Researcher: What surface does the nanobody cover on our target, a subtilisin inhibitor domain-containing protein from Amycolatopsis?

Modeller: A face of beta strands and their adjoining loops. The structures, and whether a substitution strengthens, weakens or preserves binding, are computed rather than measured.

Researcher: The target sequence is: MPLSTFAAVATLLAVAAPAHHDSSLTLTLRDDAGRIASVTLDCGPAGGSHPQHDRACQTLDSVDGDFDRLPQEQLLCPMIYAPVTATATGHWHARPVGFSRSYPNQCSANAGTASVFDFS

The starting nanobody, numbered sequentially rather than by an antibody scheme, is: EVQLVESGGGVVQPGGSLRLSCAASGFTFSDAWLYWYRQAAGIERELIASISFDGSTTYVDSVKGRFTISRDNSENTMYLQMNSLRAEDTGLYYCAATVLFWTGYDTRVKVYWGQGTLVTVSS

Folding the sequences together gives this model.
Amino acid sequence: MPLSTFAAVATLLAVAAPAHHDSSLTLTLRDDAGRIASVTLDCGPAGGSHPQHDRACQTLDSVDGDFDRLPQEQLLCPMIYAPVTATATGHWHARPVGFSRSYPNQCSANAGTASVFDFS
Amino acid sequence: EVQLVESGGGVVQPGGSLRLSCAASGFTFSDAWLYWYRQAAGIERELIASISFDGSTTYVDSVKGRFTISRDNSENTMYLQMNSLRAEDTGLYYCAATVLFWTGYDTRVKVYWGQGTLVTVSS
Repeated sequence: MPLSTFAAVATLLAVAAPAHHDSSLTLTLRDDAGRIASVTLDCGPAGGSHPQHDRACQTLDSVDGDFDRLPQEQLLCPMIYAPVTATATGHWHARPVGFSRSYPNQCSANAGTASVFDFS
Repeated sequence: EVQLVESGGGVVQPGGSLRLSCAASGFTFSDAWLYWYRQAAGIERELIASISFDGSTTYVDSVKGRFTISRDNSENTMYLQMNSLRAEDTGLYYCAATVLFWTGYDTRVKVYWGQGTLVTVSS
């Protein structure tokens, strides 16, 4: 007679502690058609969905998370009007972050934000 | 006329629990990043927890596992559940919000603060 054994597999769900980051931001780009691109940027340590989170975090570290102080880069941008609005929300260390600025095109947004918004 | 009004502070024994509320008005609550800060006497305000508009949360190490931030967008209210309270948790607790104003043509972002609610942990 065949012996049928039913092994009950108890799956223990390991609840991972959330990764600690000193700073967490949501960055968005919105174009004039209302299309939105969005990434997360975590810093200290770097992470999130931003494709260049290490570089973006180093840049923001240099200005203590003050988006209004981001260095202006010397880029030759086309004179094409395709406006984008860049926003940042979240916190940098203990400080809440609120930033919004419109640019005439993505090249200008990259130049004006040290490429922190170069993710679309 | 953005308003953030904290409530739920009080006196509690060590090891006890307290739930803070932050009632919000004057903006689209679901578009905001929300925060709890605390300030002990003579010390700068410190961020203790945050919750983004998509529900992602962060906590400082000193409150992880004891405090839970949550939001109820249908009630325009943010909460902080505080468990296993310690004397070091005594202070003024502030809610704050980074609010996006979508204008169809442009986006404005501003930071607002509540007035604070006092939590005292003592025997």

Each variant is compared with its parent, the best design so far. How would you classify the effect of F53S+T58L, in CDR2?

Modeller: The starting design has no reliable placement on the target, so its residues have no assignable contacts. Predicted binding decreases, and the variant's placement is uncertain too.

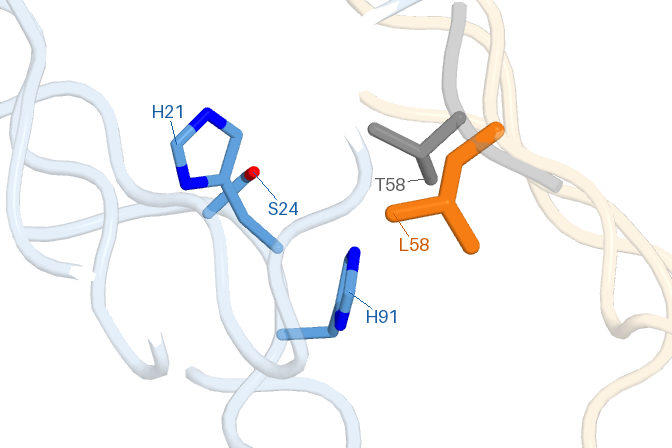
T58L is shown with the old side chain gray, the new one orange, and target His21, Ser24 and His91 blue. Throughout, dashed lines are the polar contacts of just the one model drawn; some don't hold up in repeat predictions, and the text doesn't count them.

Researcher: Should I expect T98S, in CDR3, to leave binding intact or change it?

Modeller: Expect a change for the worse. Serine keeps the hydroxyl and drops a methyl, but there is no settled pose to interpret.

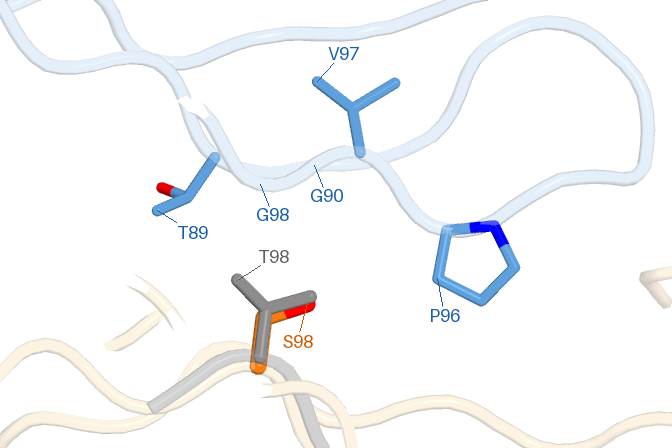
T98S is shown with target Thr89, Gly90, Pro96, Val97 and Gly98.

Researcher: Is binding gained or reduced with G104F+V109I, both in CDR3?

Modeller: Reduced, in the prediction. Both residues grow, and their effects can't be separated.

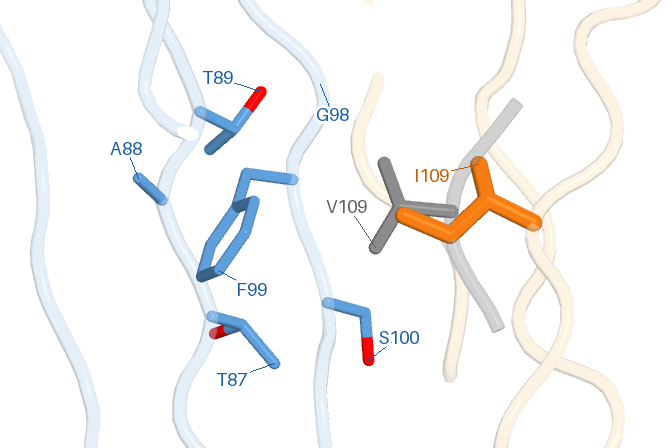
V109I appears with target Thr87, Ala88, Thr89, Gly98, Phe99 and Ser100.

Researcher: Classify T98V for me.

Modeller: Computed binding decreases. Valine has threonine's shape without its hydroxyl, so that group may matter, though the pose remains unresolved.

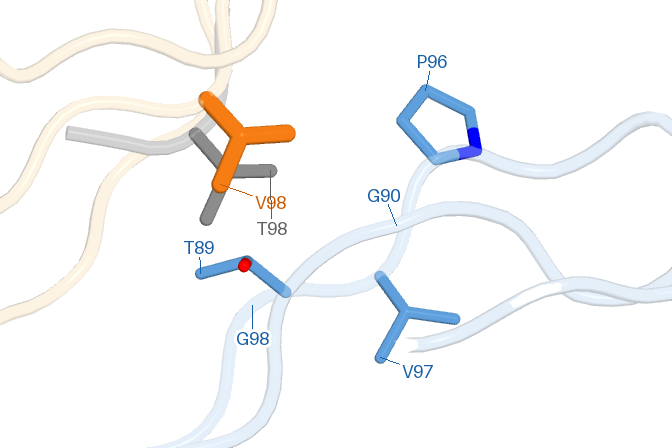
T98V appears with target Thr89, Gly90, Pro96, Val97 and Gly98.

Researcher: Does T107Q, in CDR3, leave binding intact?

Modeller: It is predicted to worsen it. Glutamine is longer and more flexible, but no dependable contacts explain the loss.

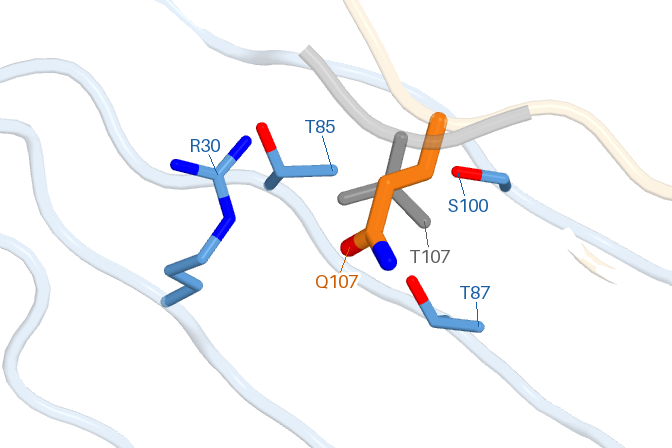
T107Q is drawn with target Arg30, Thr85, Thr87 and Ser100.

Researcher: Is Y35V, in CDR1, a gain or a reduction?

Modeller: A predicted reduction. The aromatic ring and hydroxyl are gone, and placement stays uncertain.

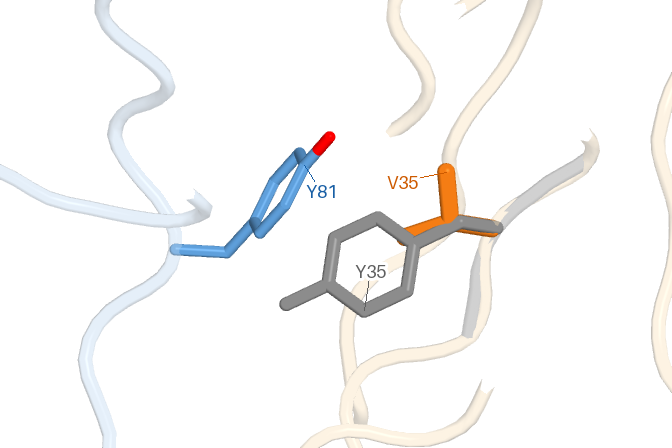
Y35V is shown with target Tyr81, the old binder laid onto the new pose.

Researcher: How would you class Y35R+R108Y, spanning CDR1 and CDR3?

Modeller: As decreased binding in the model, again without a trustworthy pose to explain it.

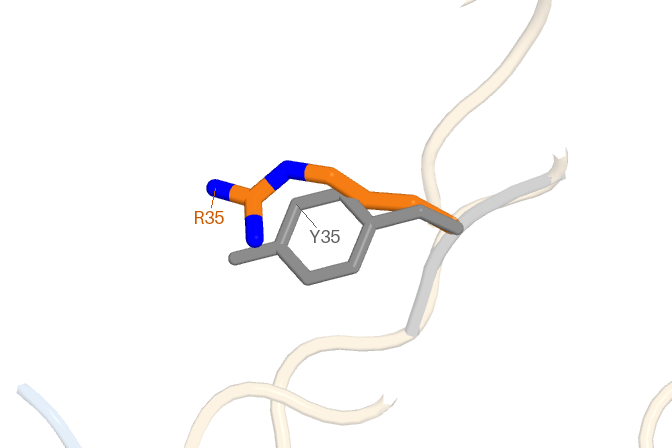
Y35R is shown with the old binder laid onto the new pose and no target residue close enough to draw.

Researcher: Should S50Q, in CDR2, preserve binding or alter it?

Modeller: It should weaken it, by the prediction. The structure is too uncertain to say why, and the starting design remains the parent.

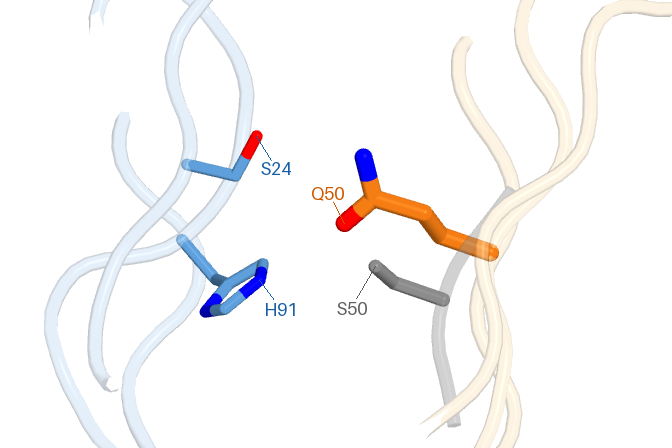
S50Q appears with target Ser24 and His91.

Researcher: Do we gain or lose binding with S50T+L100I, in CDR2 and CDR3?

Modeller: The predicted gain is large, and this becomes the parent. The nanobody now has a defined pose, its Thr50 against target His91 and its Ile100 against target Thr89. Both substitutions add branching near the backbone, but this variant alone can't apportion credit.

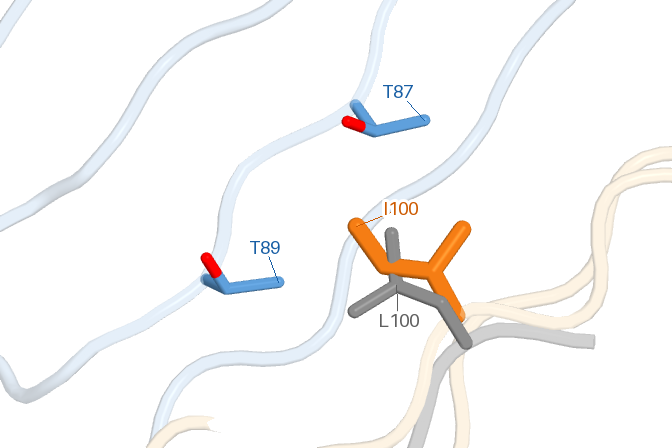
L100I is drawn with target Thr87 and Thr89.

Researcher: Classify the reversal T50S, which replaces that threonine against target His91.

Modeller: Predicted binding increases, so it is carried forward. Binder Ser50 only grazes His91. Elsewhere, binder Phe53 gains contact with target Thr89, while binder Trp102 loses target Thr87. Since glutamine also fared worse than serine, position 50 seems to prefer a small residue.

Only L100I now differs from the start, so it accounts for the earlier gain. Isoleucine favors extended backbones and may help CDR3 lie along the target's strands.

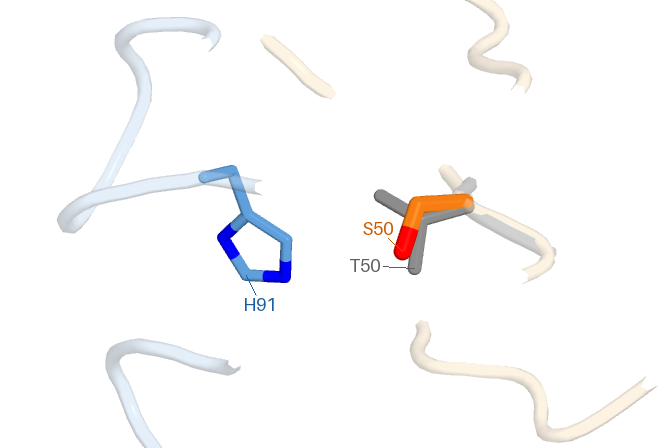
T50S is shown with target His91.

Researcher: Binder Val111, in CDR3, rests on target Pro96. Should I expect V111I to change binding?

Modeller: Yes, for the better in the prediction, making this the parent. Ile111 keeps that contact, and binder Trp102 regains target Thr87. The extra carbon probably covers proline's nonpolar ring more fully.

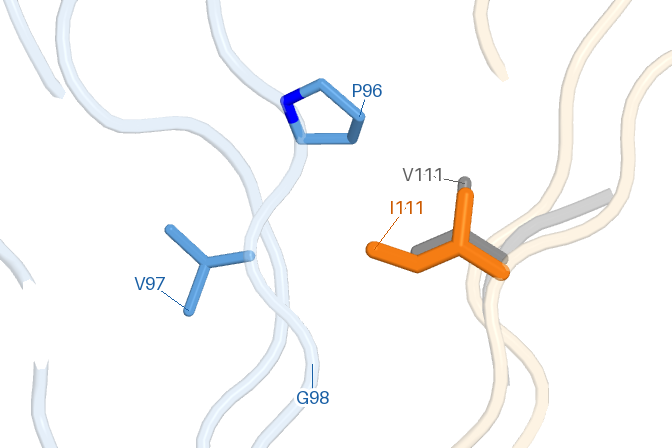
V111I appears with target Pro96, Val97 and Gly98.

Researcher: Binder Thr58 just brushes target Ser24 and His91. Is binding gained or reduced with T58S?

Modeller: Neither; computed binding is about the same, and the parent stays. Ser58 retains only a light touch on His91, suggesting the methyl contributes little at this margin.

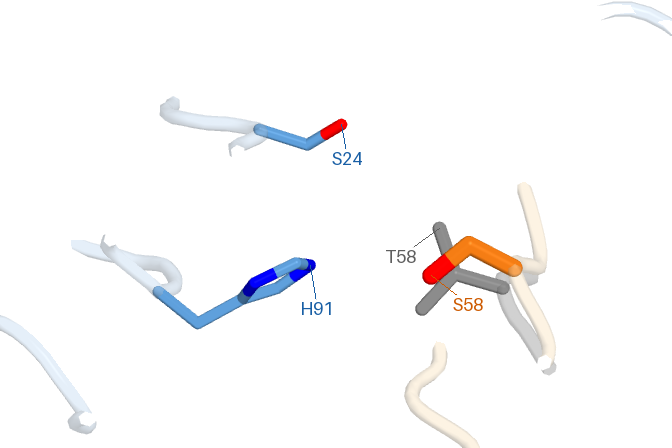
T58S is drawn with target Ser24 and His91.

Researcher: In CDR3, Trp102 lies against target Arg30, Ile36 and Thr87, while binder Thr103 makes no lasting contact. How do you classify W102D+T103D?

Modeller: Predicted binding decreases sharply. Binder Asp102 forms a salt bridge with Arg30, but the tryptophan's packing disappears, and binder Tyr105 loses its packing and backbone hydrogen bond to target Ser102. A charge pair probably can't replace a broad aromatic surface, although Asp103 may share the blame.

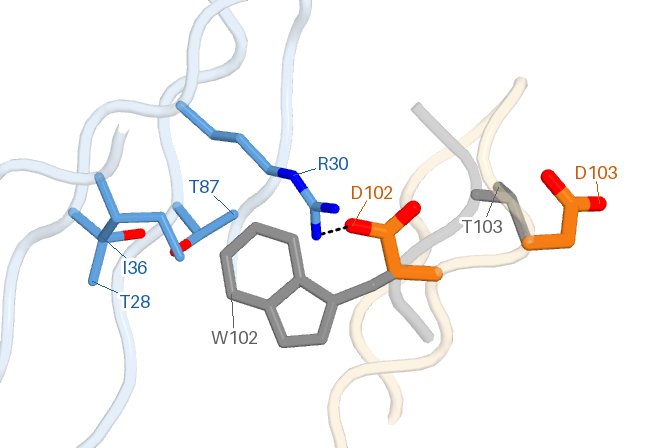
W102D+T103D is shown with target Thr28, Arg30, Ile36 and Thr87.

Researcher: Binder Thr98 now sits against target Thr89 and hydrogen-bonds to the backbone of target Val97. Will T98Q leave binding intact?

Modeller: Expect it to be far worse, with no reliable pose. Threonine seems to supply both shape and a well-placed hydroxyl: serine lacks the methyl, valine lacks the hydroxyl, and glutamine is probably too long.

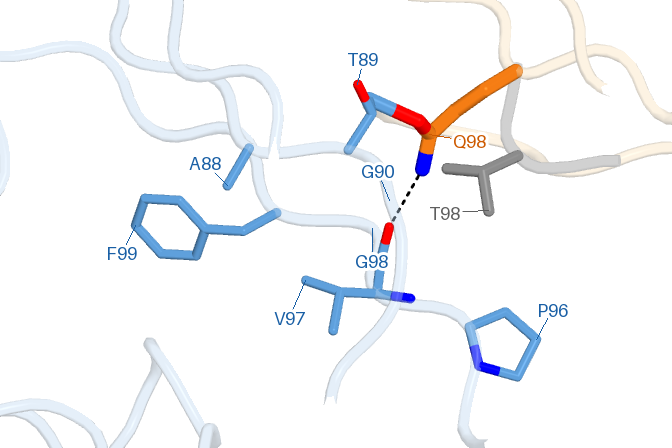
T98Q appears with target Ala88, Thr89, Gly90 and Pro96 through Phe99.

Researcher: Binder Tyr35 contacts target Gly90 and Pro96, hydrogen-bonding to the Gly90 backbone. Binder Val109 covers target Thr87, Gly98, Phe99 and Ser100. Is binding gained or reduced with Y35Q+V109L?

Modeller: Greatly reduced in the model, and the placement becomes uncertain. Glutamine lacks tyrosine's flat ring, and leucine may crowd the strands. Either could be responsible.

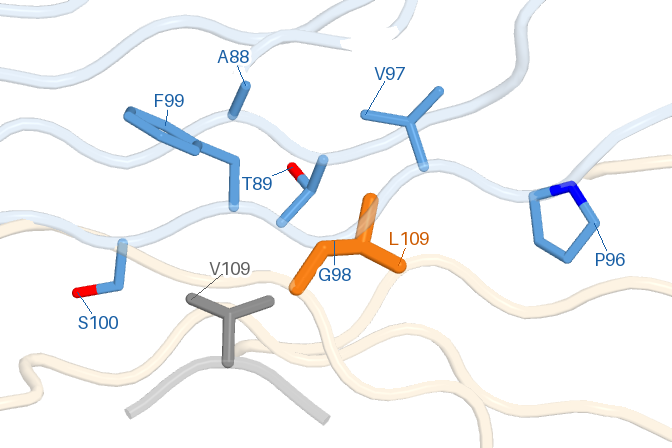
V109L is shown with target Ala88, Thr89 and Pro96 through Ser100, the variant laid onto the parent's pose.

Researcher: Tyr105, in CDR3, leans on target Pro83 and Ser102, with a backbone hydrogen bond to the latter. Does Y105L increase binding, decrease it or leave it unchanged?

Modeller: Predicted binding is about unchanged, so the parent stays. Leu105 loses the packing against Ser102 but keeps the Pro83 contact and the hydrogen bond, which suggests the ring is dispensable.

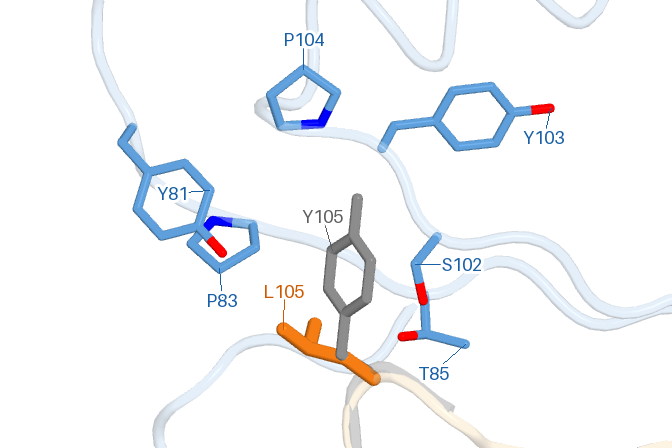
Y105L is drawn with target Tyr81, Pro83, Thr85, Ser102, Tyr103 and Pro104.

Researcher: Which design ranks best overall?

Modeller: The one carrying L100I+V111I, with a confidently modelled interface and far better predicted binding than the start: EVQLVESGGGVVQPGGSLRLSCAASGFTFSDAWLYWYRQAAGIERELIASISFDGSTTYVDSVKGRFTISRDNSENTMYLQMNSLRAEDTGLYYCAATVIFWTGYDTRVKIYWGQGTLVTVSS

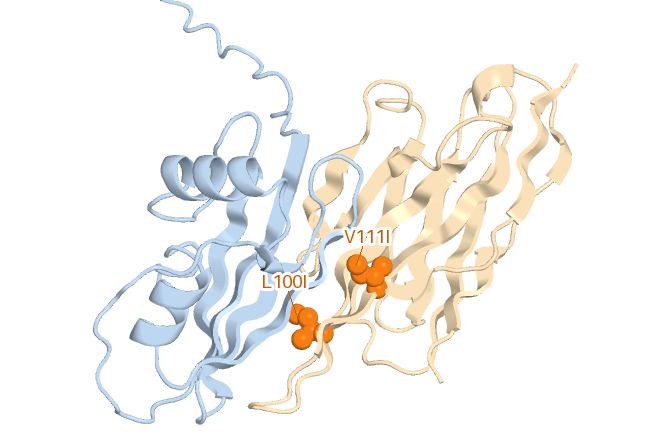
The whole complex shows the target pale blue, the binder pale orange, and the L100I+V111I side chains as orange spheres.

Researcher: What does this target want from a binder?

Modeller: The predictions favor a CDR3 that fits closely along the strands through beta-branched side chains: Thr98 and Ile100 on target Thr89, Val109 over target Gly98 and its neighbors, and Ile111 on target Pro96. Binder Gly104, Tyr105 and Thr107 add backbone hydrogen bonds to target Thr85, Ser102 and Ser100, respectively.

Aromatic residues surround these in the model. Binder Trp33 and Phe53 cover target Thr26 and Thr89, binder Tyr35 bonds to target Gly90, and binder Trp102 reaches target Arg30 and Ile36. Framework Tyr37, Leu47 and Trp113 meet the target's His91 to Pro96 stretch, though they, like Trp33, are untested by substitution.

The predictions prefer serine at binder position 50 and tolerate serine at 58 or leucine at 105. They disfavor replacing Thr98 or Tyr35, or putting glutamine at 107. On the weaker evidence of paired substitutions, they also disfavor enlarging Gly104 or Val109, shrinking Phe53, and making positions 102 and 103 acidic.